Scientist: The target is a DNA-binding response regulator of the OmpR family from Phyllobacterium, possibly just one domain: MTHLSKILIIVPDRGFRRSIEFALEVEGYKAVSFSTMDAASDEIQASKADCAVIDETALKNDSASWNTLRHVPIPVIMLVDRAHPFPEASFVRFLIKPVFGNALITEIRKLTGDKPDPSDTSLRENP

The starting nanobody, numbered sequentially along its chain, is: QVQLVESGGGSVQAGGSLRLSCAASGSTLSNYIMGWFRQAPGKEREGVAALLVSGGSTYYANSVKGRFTVSLDNAKNTVYLQMNSLKPEDTALYYCAAGKDDDSSPSFLGGMQYWGQGTQVTVSA

Modelled complex:
Amino acid sequence: MTHLSKILIIVPDRGFRRSIEFALEVEGYKAVSFSTMDAASDEIQASKADCAVIDETALKNDSASWNTLRHVPIPVIMLVDRAHPFPEASFVRFLIKPVFGNALITEIRKLTGDKPDPSDTSLRENP
Amino acid sequence: QVQLVESGGGSVQAGGSLRLSCAASGSTLSNYIMGWFRQAPGKEREGVAALLVSGGSTYYANSVKGRFTVSLDNAKNTVYLQMNSLKPEDTALYYCAAGKDDDSSPSFLGGMQYWGQGTQVTVSA
Repeated sequence: MTHLSKILIIVPDRGFRRSIEFALEVEGYKAVSFSTMDAASDEIQASKADCAVIDETALKNDSASWNTLRHVPIPVIMLVDRAHPFPEASFVRFLIKPVFGNALITEIRKLTGDKPDPSDTSLRENP
Repeated sequence: QVQLVESGGGSVQAGGSLRLSCAASGSTLSNYIMGWFRQAPGKEREGVAALLVSGGSTYYANSVKGRFTVSLDNAKNTVYLQMNSLKPEDTALYYCAAGKDDDSSPSFLGGMQYWGQGTQVTVSA
């Protein structure tokens, strides 16, 4: 594994956020996480992360909030509870929760150009 | 100030089990995230399992999922790592770590403020 890539994480739920951080760090990624889009604003605009993993709960469920994704200057993977039917979603990738570890890492590697590593990750949480 | 002391390491044949303990002193663990990490010779330290104490959520590296279980005994202020079906590749120095369960750190490893001394686990073929 040769992962020096930086992944921005925006997930309001602390337990879920920590599970993603853990899974990415185990794979050798540098994780930088926030609970809100506002808290992540400086990091987003710095454009130094290779991609962002954003839970839909970080956005209000309205078109204006979803339109803000057009201004994120790095690739975005959205974590969603169900398939998103809105046309504005065509410019981002979606993963339907619960997200299995291989699925998230696979999508990140597609966006960063790394080869998939099928041996790895757990995003499953035990309530 | 939190102090962490690991115990329970040792040598075991593949397929065997060990239970690691991490006794905490200096503070209760209610506001902490607890992590188990390991480091084999010549390798980087890696996360193994984690426990978010306030919510009870647990997380596991894929390489140990289904074989290892993290748990907490609040009365003893002690976190456990039950390791079953051990493999030679599980051989490492195992560390317990604790970090405050807040938003002050943007990463899991970087949020670990207190570390134990480590306990050796050796799994022979």

Colleague: All the structures and binding outcomes here are computed predictions, not assay measurements.

Scientist: The first trial is S54G, in the binder's CDR2, where Ser54 has no steady target contact. Is it an improvement over the starting design?

Colleague: Yes, a predicted improvement, and it becomes the current lead. Gly54 makes no steady contact either, but the binder's Asn62 gains a hydrogen bond to the target's Asn102. Glycine's flexibility may let the loop settle differently, though any effect would be indirect.

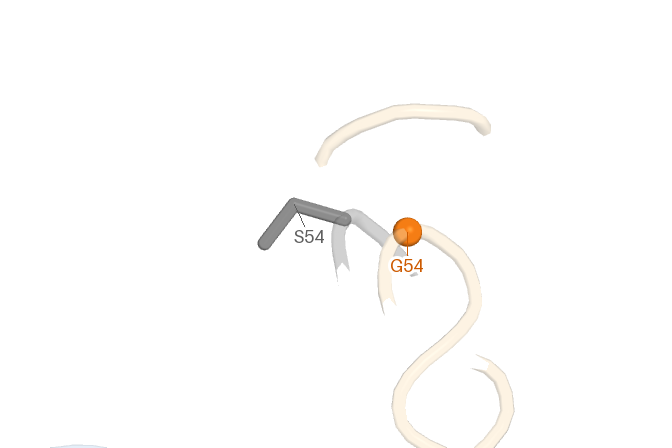
S54G, with no target residue near enough to draw; close-ups show old side chains in gray, new ones in orange and target residues in blue. In every panel, a dashed line is a polar contact in that particular model; some don't hold up in repeat predictions, and the text doesn't count them.

Scientist: Next is L52S+D103E+F108P. In CDR2, Leu52 rests on the target's Gly15. In CDR3, Asp103 forms salt bridges with the target's Arg17 and Arg18, while Phe108 lies against Glu21 and Phe22 and hydrogen-bonds through its backbone to Glu21 and Glu25. Would dropping this variant mean missing a better binder?

Colleague: No, drop it; predicted binding declines sharply. No reliable pose emerges. Proline lacks both the aromatic ring and a backbone NH, so it is a plausible culprit, but the three substitutions can't be separated.

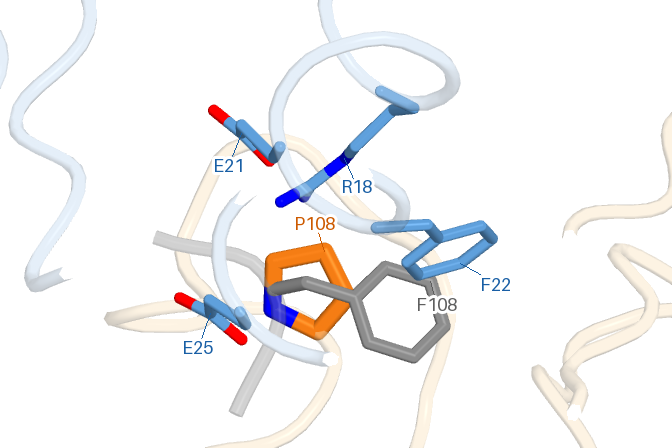
F108P beside the target's Arg18, Glu21, Phe22 and Glu25.

Scientist: The binder's Ser105, in CDR3, only grazes the target's Arg18, Glu21 and Ser33. How does S105R alter the interaction?

Colleague: The predicted interaction is greatly diminished. The complex has no dependable arrangement. Perhaps a long, positive side chain near the target's Arg18 is hard to accommodate in this version of the loop.

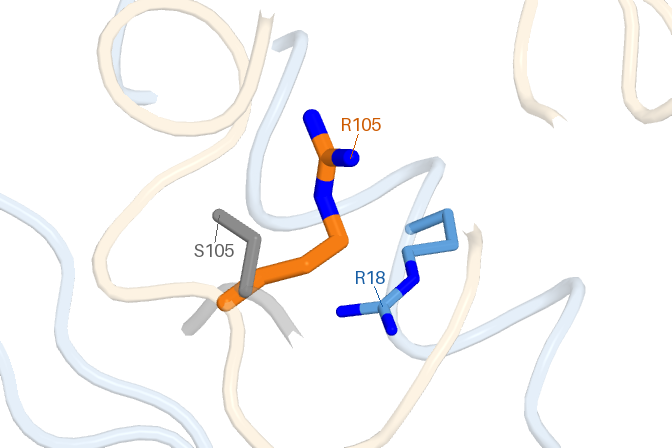
S105R beside the target's Arg18.

Scientist: With L52I, which replaces the CDR2 leucine lying on the target's Gly15, does the binder become less sticky?

Colleague: No, it is predicted to become stickier, and this is now the current lead. Ile52 packs against the target's Arg18 instead. Isoleucine branches closer to the backbone, which may suit the nonpolar stretch of that arginine's side chain.

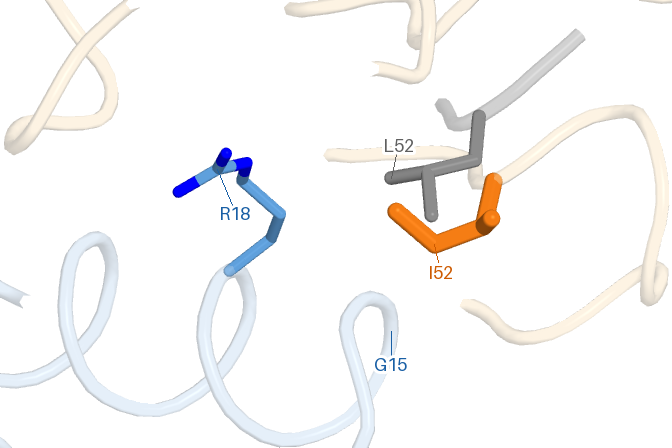
L52I with the target's Gly15 and Arg18.

Scientist: Leu109, in CDR3, makes a backbone hydrogen bond to the target's Glu25. Does L109F improve binding, or is it a liability?

Colleague: Neither; it's predicted to be neutral, so it isn't adopted. Phe109 keeps that bond and packs against the target's Phe22, Glu25 and Val26, while the binder's Ser107 gains a hydrogen bond to Glu25. The ring seems to fit this helical surface, yet the added contacts bring no clear benefit.

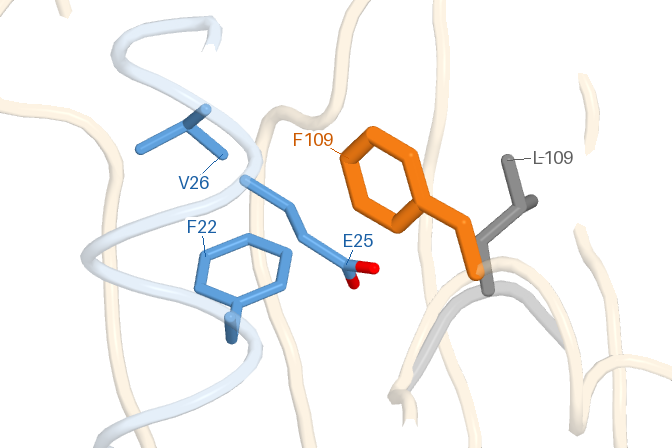
L109F with the target's Phe22, Glu25 and Val26.

Scientist: Now S105R+L109F+Q113A, all in CDR3. In the current lead, the backbone of Ser105 bonds to the target's Arg18 and that of Leu109 to Glu25, while Gln113 has no lasting contact. Is binding tightened or loosened?

Colleague: Tightened, by the look of the prediction, and all three carry forward into the current lead. Arg105 packs on the target's Arg18 despite their like charges, Phe109 again covers Phe22, Glu25 and Val26, and Ala113 stays off the target. The salt bridge to Arg18 passes from the binder's Asp103 to its Asp101. Ser107 gains a bond to the target's Glu25 and packing on Ala31, while Pro106 loses its packing on Val32.

Arginines can stack when a nearby acid offsets their charge, as Asp101 may do here. Since S105R alone fared badly and L109F alone was neutral, the gain may be cooperative, though Ala113 and the newly present Ile52 could also contribute.

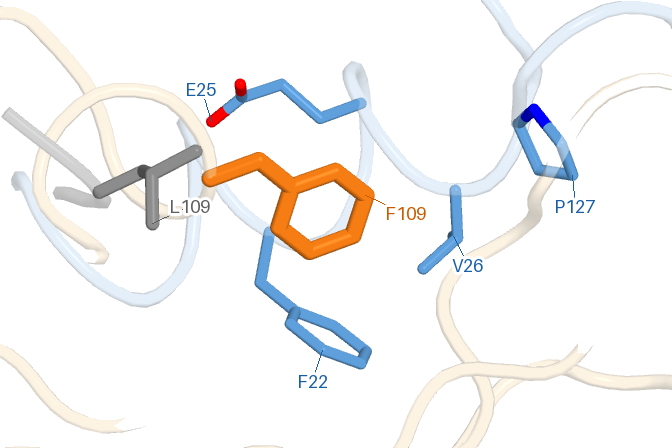
L109F, one of this trial's substitutions, with the target's Phe22, Glu25, Val26 and Pro127.

Scientist: Met112, in CDR3, has no steady hold on the target. Is M112F an improvement over the current lead?

Colleague: No, it's predicted to be on par, and Met112 stays. Phe112 doesn't engage the target either. The binder's Tyr59 gains a hydrogen bond to the target's Ser19, but Ala50 loses contact with Phe22, Ala61 with Val26, and Ser107 its bond to Glu25. These shifts apparently add up to little.

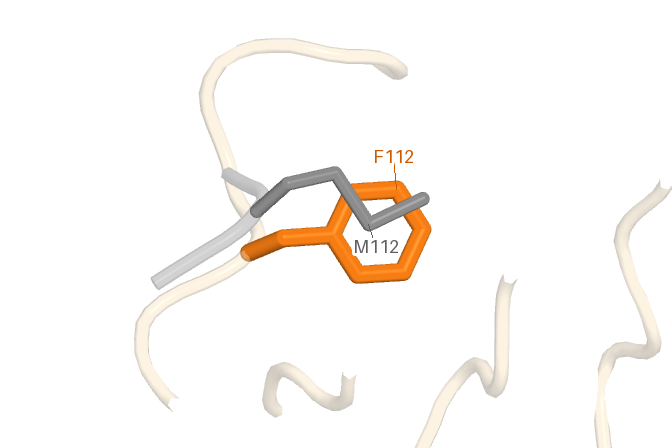
M112F, with no target residue close enough to be shown.

Scientist: Then D101P+S107T+F108Y, in CDR3. Asp101 has a backbone bond to the target's Arg14 and the salt bridge to Arg18. Ser107 touches Glu25 and Ala31, and Phe108 packs on Arg18, Glu21 and Phe22, with backbone bonds to Glu21 and Glu25. Would I miss a better binder by skipping it?

Colleague: No, skip it; computed binding falls steeply. The model can't place the binder with confidence. Proline removes the acid that may steady the paired arginines, and the added methyl and hydroxyl could crowd the interface. No single substitution can be blamed.

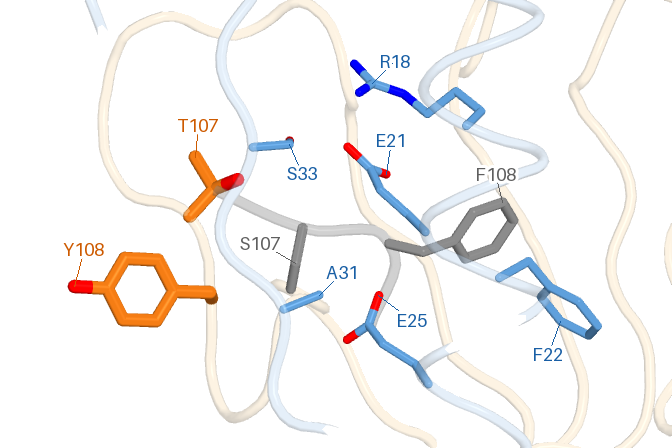
F108Y and S107T laid onto the earlier design's pose, with the target's Arg18, Glu21, Phe22, Glu25, Ala31 and Ser33.

Scientist: How does F109D alter the interaction? It replaces the binder's ring lying over the target's Phe22, Glu25 and Val26.

Colleague: The modelled interaction is much diminished, so Phe109 stays. No convincing pose remains. Aspartate gives up the nonpolar packing and brings a negative charge near the target's Glu25, both probably costly.

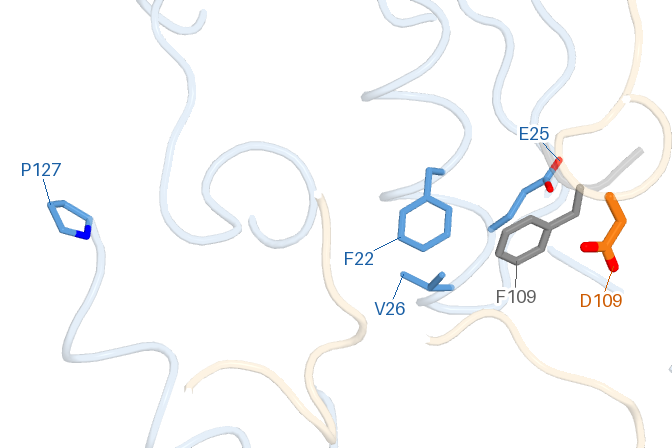
F109D with the target's Phe22, Glu25, Val26 and Pro127.

Scientist: With R105W, replacing the binder's arginine that lies against the target's Arg18, does it become less sticky?

Colleague: Yes, far less sticky in the prediction, so Arg105 stays. Trp105 only brushes Arg18, whose salt bridge reverts from the binder's Asp101 to Asp103, and Ser107 loses its packing on the target's Ala31. Tryptophan often stacks well on arginine, but here the rigid ring seems unable to sustain the loop's arrangement.

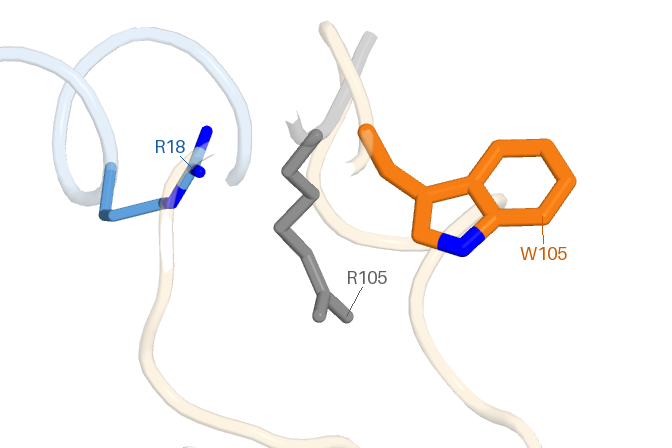
R105W beside the target's Arg18.

Scientist: The binder's Ser107 hydrogen-bonds to the target's Glu25 and sits against Ala31. Does S107R improve binding, or is it a liability?

Colleague: It's a serious predicted liability, and is left out. The complex no longer takes a well-defined pose. Arginine might have paired with the target's Glu21 or Glu25, but the space between helix and strand is probably too tight for it.

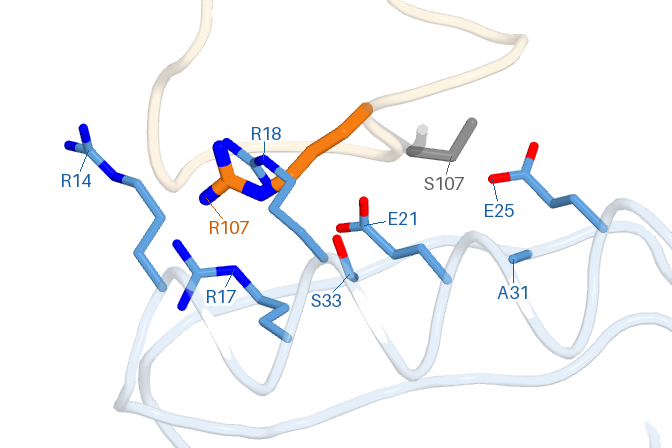
S107R laid onto the earlier design's pose, with the target's Arg14, Arg17, Arg18, Glu21, Glu25, Ala31 and Ser33.

Scientist: F109L restores the binder's original leucine where the ring now meets the target's Phe22, Glu25 and Val26. Tightened or loosened?

Colleague: Greatly loosened, going by the prediction, so the current lead stands. There is no trustworthy pose. Leucine served as well as phenylalanine with Ser105 and Gln113 present, but both variants pairing it with Arg105 fare badly. That suggests Arg105 needs the ring's extra anchoring.

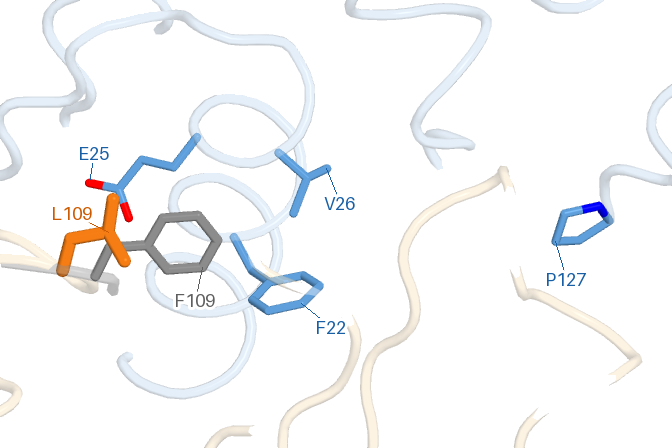
F109L with the target's Phe22, Glu25, Val26 and Pro127.

Scientist: The binder's Asp101 bonds through its backbone to the target's Arg14 and pairs with Arg18. Is D101E an improvement?

Colleague: No, it's computed to be on par, so Asp101 is retained. Glu101 keeps the salt bridge and packs on Arg18, as does the binder's Tyr59, while the Arg14 bond disappears. The negative charge seems to matter more than the side chain's length.

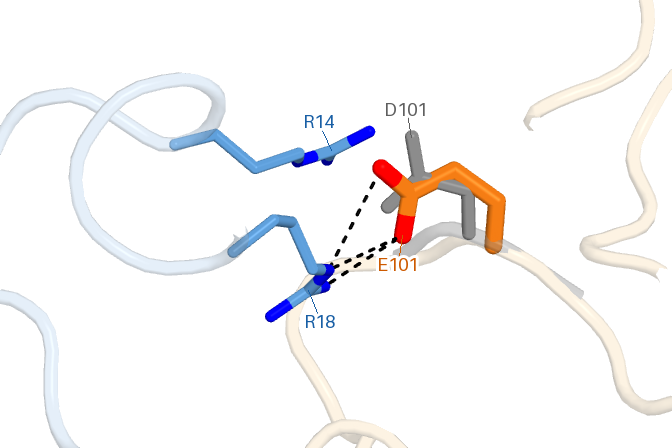
D101E with the target's Arg14 and Arg18.

Scientist: Gly110, in CDR3, just skims the target's Glu25. If I drop G110K, do I miss a better binder?

Colleague: No, drop it; expected binding declines a great deal. Lys110 finds no steady partner, and the binder's Ser107 loses its packing on the target's Ala31. The contacts hardly explain so large a fall. The loop may need glycine's backbone freedom, or the target's nearby Lys30 may repel the new charge.

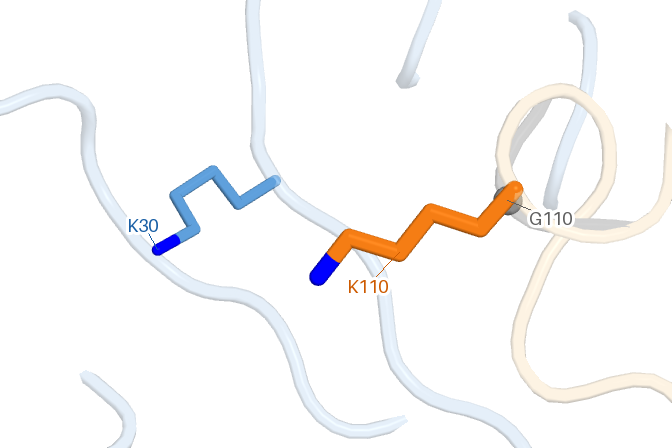
G110K with the target's Lys30.

Scientist: The binder's Asp103 forms salt bridges with the target's Arg14 and Arg17. How does D103N alter the interaction?

Colleague: The predicted interaction is diminished, and Asp103 stays. Asn103 still reaches those arginines, but through hydrogen bonds alone. With the shape nearly unchanged, the lost charge is the likely cause.

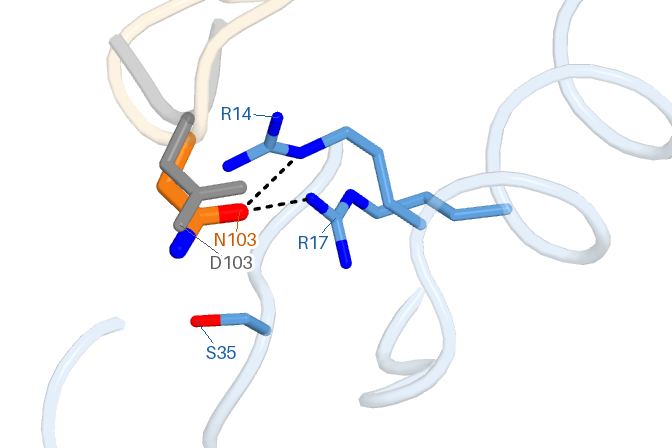
D103N with the target's Arg14, Arg17 and Ser35.

Scientist: Which design comes out best overall?

Colleague: The one carrying L52I+S54G+S105R+L109F+Q113A. It is predicted to bind far better than the start, with moderate confidence in its interface: QVQLVESGGGSVQAGGSLRLSCAASGSTLSNYIMGWFRQAPGKEREGVAALIVGGGSTYYANSVKGRFTVSLDNAKNTVYLQMNSLKPEDTALYYCAAGKDDDSRPSFFGGMAYWGQGTQVTVSA

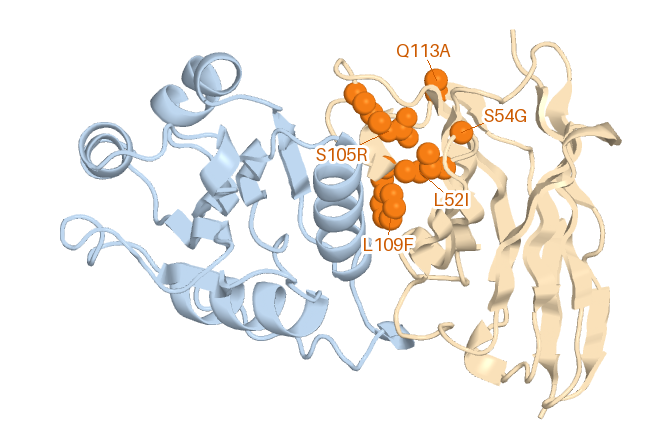
The whole final complex, with the target in pale blue, the binder in pale orange and side chains that differ from the start as orange spheres.

Scientist: So what does this target want from a binder?

Colleague: The predictions favor a CDR3 that matches both the charged and the nonpolar parts of one helix. The target's Arg14, Arg17 and Arg18 call for acids: aspartate at binder position 103, and aspartate or glutamate at 101. Ile52 and Arg105 pack on Arg18, with Arg105 favored only alongside Phe109.

Farther along, the binder's Phe108 and Phe109 cover the surface around the target's Phe22 and bond through their backbones to Glu25. The binder's Ala50, Tyr59 and Ala61 add packing along Ser19, Phe22 and Val26, while Pro106 makes backbone contact with the target's strand at Ser33.

The predictions also favor keeping Ser107 and Gly110 small, and glycine at 54. They argue against neutralizing Asp103, tryptophan at 105, long positive side chains at 107 or 110, and aspartate at 109, or leucine there once Arg105 is present. Prolines at 101 and 108 are suspect too, though they appear only in combinations.